# Exploring a minibinder interface on a hemerythrin family protein

The target is a hemerythrin family protein from a Bacteroidales bacterium, or possibly one domain of it. Its binding site is a largely helical surface with an adjoining loop, where nonpolar side chains lie among charged and polar ones.

Target sequence: MSNCKTIVWSEELTVNEGRIDNQHKEIFEIINSFVFENEINSGAAKLAELLSKLTDYSLVHFKEEEHYMKVNKFPHIAEHRALHKYYIKRVALFNLNYSNIIPTNSDEVCEFLIKWWIKHILEQDFKYKLHIDQIR

Starting minibinder, 71 residues: SDEDEEEEFKKMIREIREMLEEMIKNDDSSDDDAIKLIRMVRKLLRKMGGNEAAVKILKRLLKQFVEAFFN

In silico complex, binder last:
Amino acid sequence: MSNCKTIVWSEELTVNEGRIDNQHKEIFEIINSFVFENEINSGAAKLAELLSKLTDYSLVHFKEEEHYMKVNKFPHIAEHRALHKYYIKRVALFNLNYSNIIPTNSDEVCEFLIKWWIKHILEQDFKYKLHIDQIR
Amino acid sequence: SDEDEEEEFKKMIREIREMLEEMIKNDDSSDDDAIKLIRMVRKLLRKMGGNEAAVKILKRLLKQFVEAFFN
Repeated sequence: MSNCKTIVWSEELTVNEGRIDNQHKEIFEIINSFVFENEINSGAAKLAELLSKLTDYSLVHFKEEEHYMKVNKFPHIAEHRALHKYYIKRVALFNLNYSNIIPTNSDEVCEFLIKWWIKHILEQDFKYKLHIDQIR
Repeated sequence: SDEDEEEEFKKMIREIREMLEEMIKNDDSSDDDAIKLIRMVRKLLRKMGGNEAAVKILKRLLKQFVEAFFN
């Protein structure tokens, strides 16, 4: 049974910054498009396109999030950026697989996206949330 | 031959995948490793003639990787 199922942003995921919360919501919407297209077997070209769209948006989001951490003097920005770079390396590998004209396990891609984003927000973004909440 | 070119293409893809997998396993991926990967992808792109879909994917991967590591 696949863990590739739609995800819903809820108030539990807030980092207490509306612009960043809205970006997380948009990321979830792109992931849910991937979930849907995977469920209906749209094929590698469509899924690769969605993964690329997600990656492009994620890069914009990561730059804005890292800037937010910098202006609020979060002390562990370098460690956080390394996690963002890890994500980019992982999705690059998935995209390379899609380009190779061999079957790609799209359920694995989907499950990675869902797991990574939820865990990253709750375990890593919350570190800067807690830091910034203490200095407000 | 066309078969030799196809096998060389597949080999280059495997080498790029292996390097990327190694970079993922190493927490200590340097900018030098990212530069090496970018050079390998560019070399592959120069040799690809007719696989338009794969070229498109690889070009976006290259752009995204450069942006993530050097922007």

The binder's first helix lies over target Lys89, Leu93 and Leu96, while its third helix spans the surface from target Ser99 to Asp56 and Ile88. All structures and binding changes described here come from computation, not from measurement. Each candidate carries one binder mutation and is compared with the parent sequence, the best design up to that point.

## Leucine 61 to lysine

Can lysine replace this leucine in the third helix?

Result: A large loss of affinity is predicted. Leu61 rests against target Ala92 and Leu96, whereas the lysine candidate cannot be placed reliably on the target. The likely problem is the cost of burying a charge against nonpolar side chains.

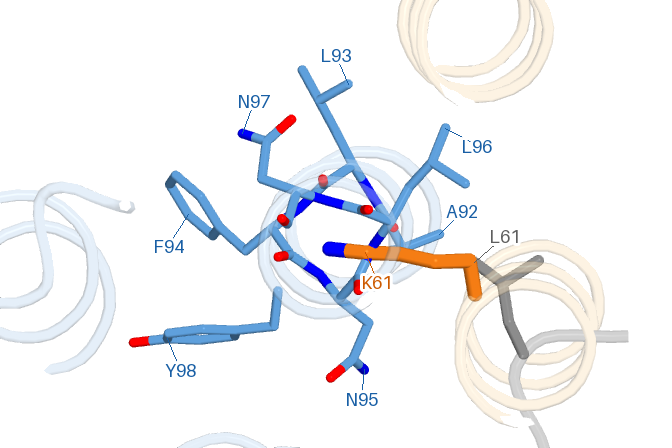
Leucine 61 (gray) to lysine (orange), overlaid on the parent's pose, with target residues including Ala92 and Leu96 in blue. Here and below, any dashes link polar atoms that lie close in one sampled model; the text follows the consensus of the predictions, so the two can differ.

## Leucine 20 to tyrosine

What does an aromatic ring do here in the first helix?

Result: The mutation is expected to reduce affinity sharply. Leu20 nestles among target Lys89, Ala92 and Leu93, and with tyrosine no dependable binding arrangement emerges. The larger, rigid ring and its hydroxyl may not fit a space that suits leucine.

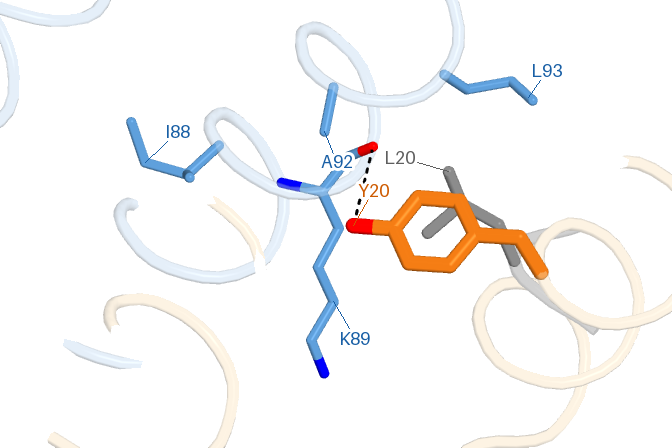
Leucine 20 to tyrosine, beside target Ile88, Lys89, Ala92 and Leu93.

## Isoleucine 24 to glutamine

How does a polar amide fare one turn along?

Result: It is predicted to be strongly deleterious. Ile24 contacts target Tyr86, Lys89, Arg90 and Leu93. Glutamine adds a hydrogen bond to the Tyr86 backbone but lets go of Leu93, and binder Phe65 loses contact with target Lys89 and Ala92. The new bond apparently cannot repay the lost packing.

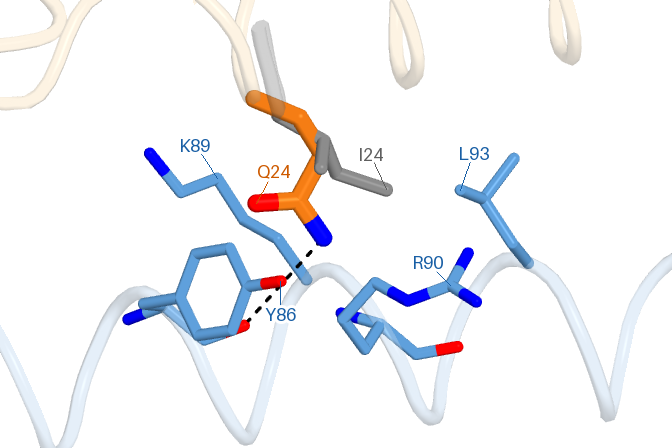
Isoleucine 24 to glutamine, with target Tyr86, Lys89, Arg90 and Leu93.

## Glutamate 21 to leucine

What if a nearby acidic residue becomes hydrophobic?

Result: The swap is predicted to be neutral. Either side chain touches target Leu93. Small shifts elsewhere, including a new salt bridge from binder Glu67 to target Lys63, bring no net advantage, and the starting design remains the parent sequence.

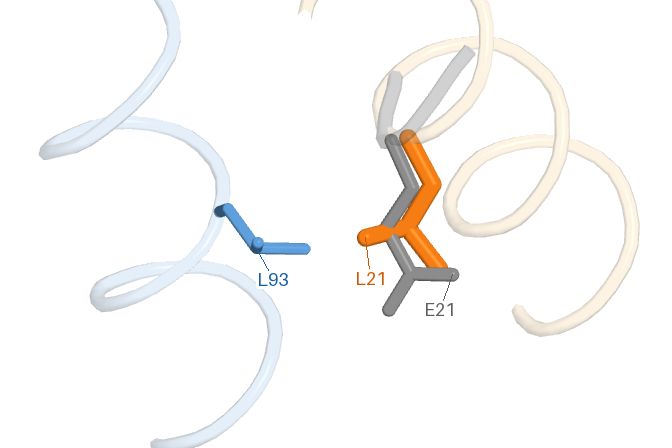
Glutamate 21 to leucine, next to target Leu93.

## Isoleucine 57 to arginine

Does a long, positive side chain suit this part of the third helix?

Result: The mutation is expected to enhance affinity, and it joins the parent sequence. Isoleucine lies against target Asn95 and Ser99, while arginine only grazes Ala45, Ala48 and Glu49. Attraction to the acidic Glu49 may help, but these faint contacts do not really explain the gain.

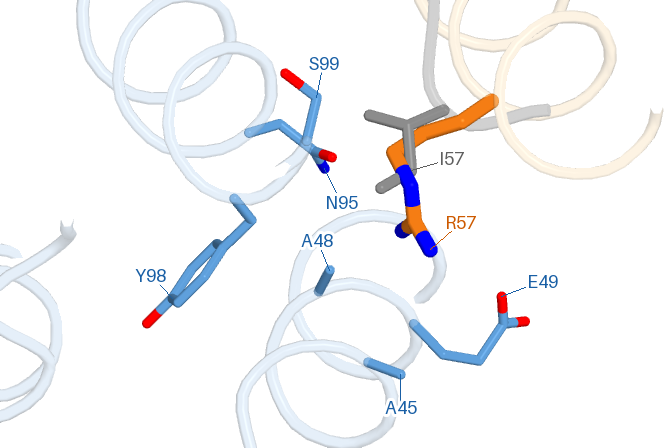
Isoleucine 57 to arginine, among target Ala45, Ala48, Glu49, Asn95, Tyr98 and Ser99.

## Methionine 48 to lysine

What follows from placing a charge in the loop before the third helix?

Result: There is a predicted gain in affinity, so Lys48 is carried forward with Arg57. Neither methionine nor lysine touches the target consistently. Binder Arg57 now settles against target Ala48, which suggests an indirect effect, though the cause is unclear.

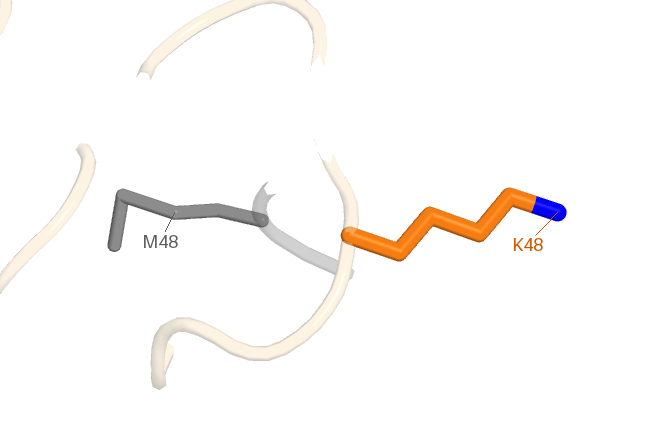
Methionine 48 to lysine, with no target residue near enough to show.

## Alanine 68 to lysine

How is lysine received near the end of the third helix?

Result: It is predicted to diminish binding greatly. The methyl group of Ala68 sits against target Ile88, and the lysine candidate has no trustworthy bound structure. A long, charged side chain plausibly disrupts this close approach.

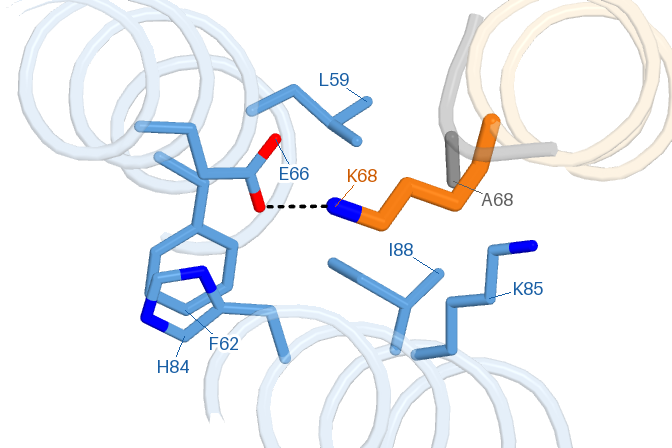
Alanine 68 to lysine, near target residues including Leu59, Phe62, Lys85 and Ile88.

## Alanine 68 to arginine

Does arginine behave differently at the same position?

Result: Again the predicted loss is large. The alanine contact with target Ile88 gives way to an uncertain complex. Both replacements are long and positive, so crowding and charge cannot be separated as explanations.

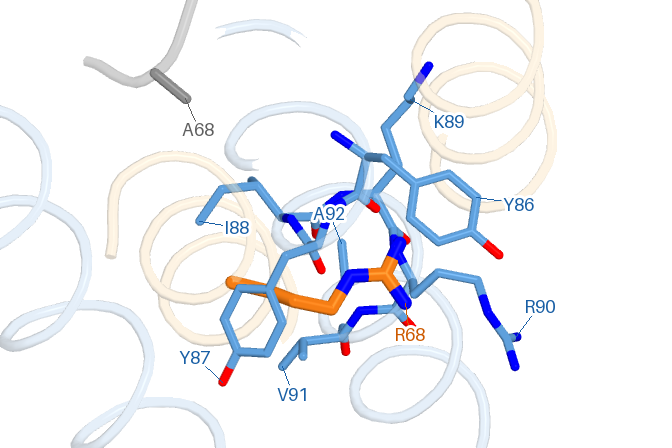
Alanine 68 to arginine, overlaid on the parent's pose, with target Tyr86 through Ala92.

## Glutamine 64 to tryptophan

What happens with a bulky ring one turn earlier?

Result: Tryptophan is predicted to boost binding and enters the parent sequence. Gln64 touches target Thr55 and Leu59 and hydrogen bonds to Asp56 and the Ser52 backbone. Trp64 trades the Ser52 bond for packing, keeps the other contacts and also reaches Ala92 and Asn95. Its indole ring probably helps by covering more surface while still donating a hydrogen bond. Binder Asn51 and Ala53 also pick up contacts with target Ser99.

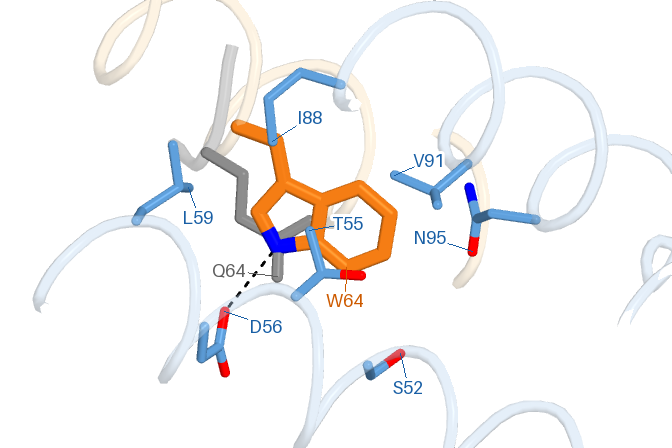
Glutamine 64 to tryptophan, with target residues including Ser52, Thr55, Asp56, Leu59 and Asn95.

## Arginine 60 to lysine

Does the kind of positive side chain matter at this third-helix position?

Result: Predicted affinity is essentially unchanged. Arg60 forms a salt bridge with target Glu49, while lysine pairs with Asp56 and touches Ser52. One charge pair seems to substitute for the other, and arginine stays.

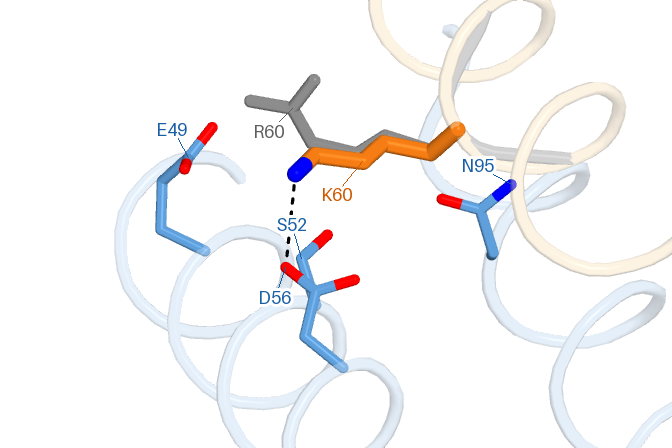
Arginine 60 to lysine, near target Glu49, Ser52, Asp56 and Asn95.

## Alanine 53 to phenylalanine

What does added bulk do early in the third helix?

Result: The effect on binding is predicted to be neutral. Ala53 touches target Ser99 and Asn100, and phenylalanine spreads across Ala45, Ala48, Tyr98 and Ser99. Binder Asn51 loses its hydrogen bond to the Ser99 backbone, perhaps offsetting the wider contact.

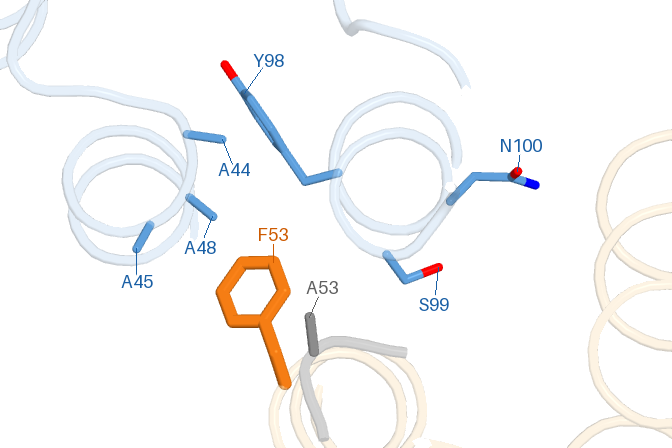
Alanine 53 to phenylalanine, beside target residues including Ala45, Ala48, Tyr98 and Ser99.

## Alanine 54 to glutamine

How does the neighboring position respond to a longer, polar residue?

Result: No real change in affinity is expected. Alanine only brushes target Ser99 and Ile101. Glutamine meets Ser99 more fully, but binder Asn51 and Ala53 lose their hold on it, so contact appears merely to be redistributed.

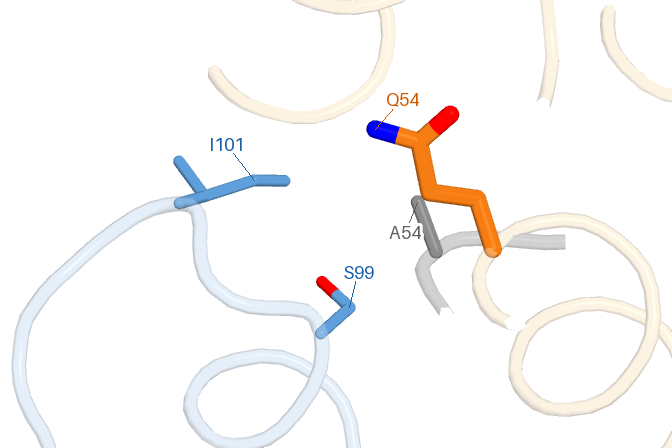
Alanine 54 to glutamine, with target Ser99 and Ile101.

## Arginine 17 to alanine

What comes of trimming this long side chain in the first helix?

Result: Modelled binding stays about level. Arg17 lies along target Leu93, Leu96 and Ile102 and hydrogen bonds to Asn97, while alanine hardly reaches the surface. New contacts from binder Ile13 to target Ile102 and from binder Ser29 to target Lys89 may compensate.

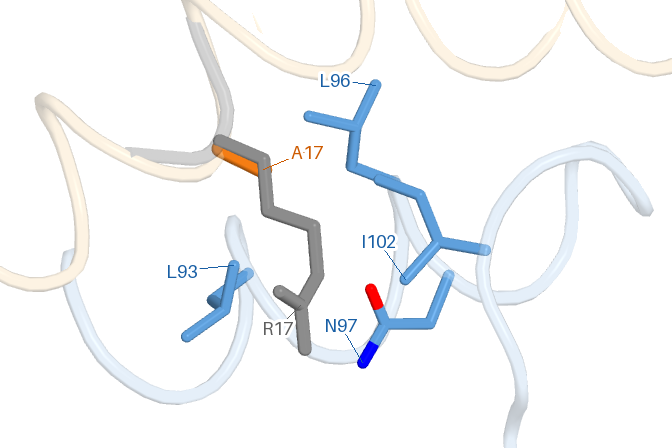
Arginine 17 to alanine, facing target Leu93, Leu96, Asn97 and Ile102.

## Lysine 10 to alanine

Does shortening an earlier residue in that helix make a difference?

Result: This mutation is predicted to be neutral. Both residues touch target Ile101, which suggests that the contact needs neither the length nor the charge of lysine.

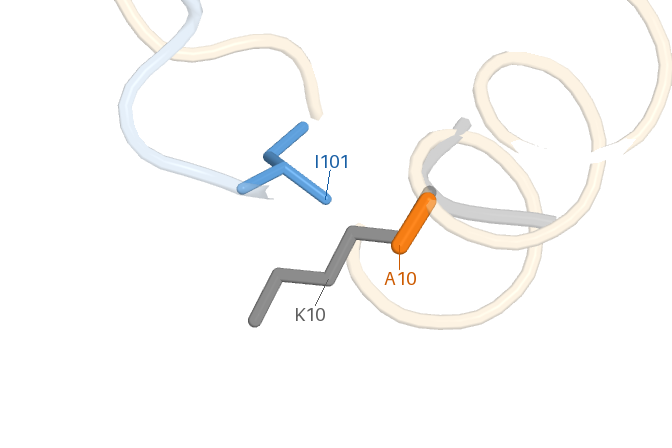
Lysine 10 to alanine, next to target Ile101.

## Isoleucine 16 to leucine

Is this first-helix position sensitive to side-chain branching?

Result: Affinity is expected to remain much the same. Leucine preserves the contact with target Leu96, so either hydrophobic shape appears adequate.

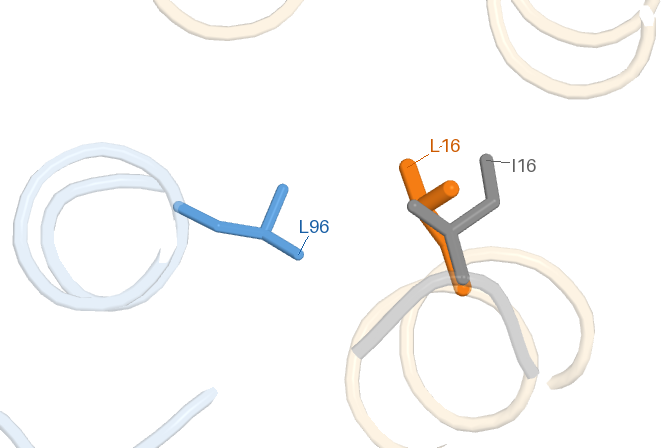
Isoleucine 16 to leucine, beside target Leu96.

## Isoleucine 13 to valine

What about removing a single carbon one turn earlier?

Result: Neither a gain nor a loss is predicted. Valine reaches target Leu96 and Ile101 just as isoleucine does, making the extra carbon seem dispensable.

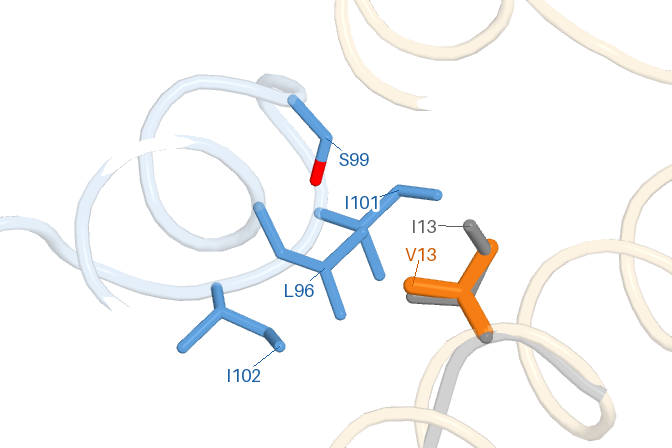
Isoleucine 13 to valine, with target Leu96, Ser99, Ile101 and Ile102.

## Aspartate 27 to leucine

How does a hydrophobic residue fare in the loop after the first helix?

Result: Computed binding hardly moves. Aspartate skims target Tyr86 and Lys89, whereas leucine leans on Tyr86. A hydrogen bond to target Lys89 also passes from binder Asp28 to Ser29. The added packing may be too peripheral to matter.

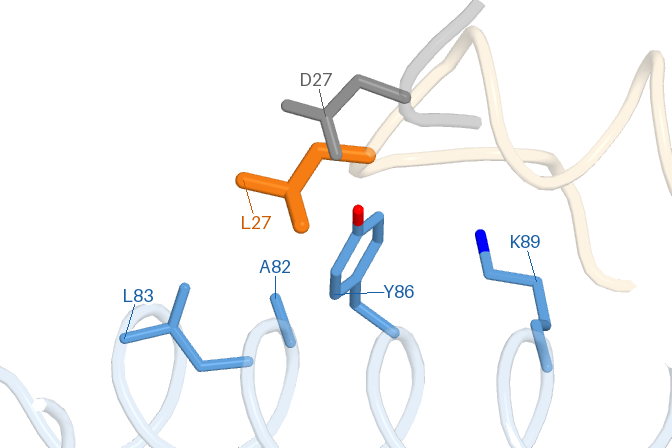
Aspartate 27 to leucine, near target Ala82, Leu83, Tyr86 and Lys89.

## Arginine 57 to tryptophan

Can an aromatic ring take over from the arginine introduced earlier?

Result: The mutation is expected to reduce affinity, so arginine is retained. In the current parent sequence, Arg57 forms a salt bridge with target Glu49 and hydrogen bonds with Ser52, Asn95 and the Ala48 backbone. Tryptophan rests on target Asn95, Leu96 and Ser99 without those polar links. Since isoleucine also fares worse than arginine, this spot probably rewards charge and hydrogen bonding over hydrophobic bulk.

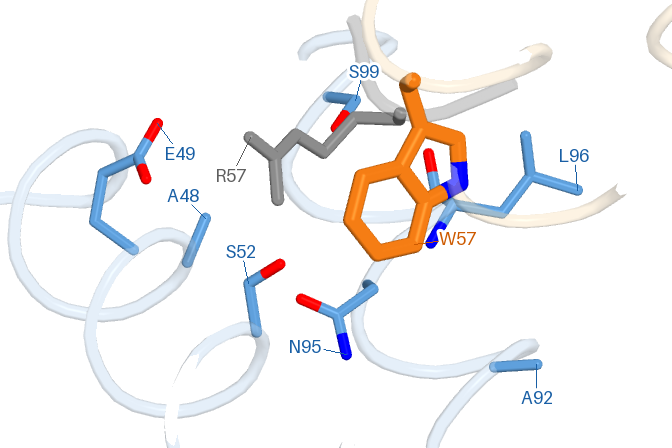
Arginine 57 to tryptophan, among target residues including Glu49, Ser52, Asn95, Leu96 and Ser99.

## The design with Lys48, Arg57 and Trp64

The best design combines isoleucine 57 to arginine, methionine 48 to lysine and glutamine 64 to tryptophan, with none of the neutral mutations carried forward. It shows a large predicted gain over the start, and its interface is modelled with confidence.

Final sequence: SDEDEEEEFKKMIREIREMLEEMIKNDDSSDDDAIKLIRMVRKLLRKKGGNEAAVKRLKRLLKWFVEAFFN

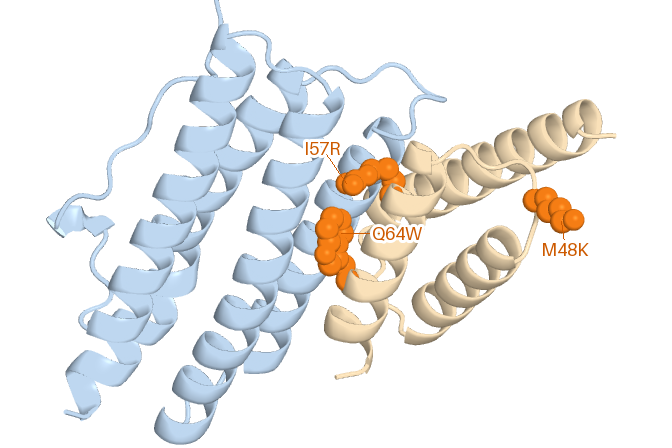
The final complex, with the target in pale blue, the binder in pale orange and the mutated side chains Lys48, Arg57 and Trp64 as orange spheres.

## What this target wants from a binder

The predictions favor a close-fitting, nonpolar center. Binder Leu20, Ile24 and Leu61 supply aliphatic side chains to the patch around target Ala92 and Leu93, and the small Ala68 suits the approach to target Ile88.

Beside that center, they favor tryptophan at binder position 64, combining broad packing with a hydrogen bond to target Asp56, and arginine at 57, engaging target Glu49, Ser52 and Asn95. Lysine is preferred to methionine at binder position 48, although it makes no steady contact. Positions 10, 13, 16, 17, 21, 27, 53, 54 and 60 each tolerate the one replacement tried, without a predicted benefit.

The changes to avoid, by these predictions, are lysine at binder position 61, tyrosine at 20, glutamine at 24, a long positive side chain at 68, and a hydrophobic residue in place of Arg57.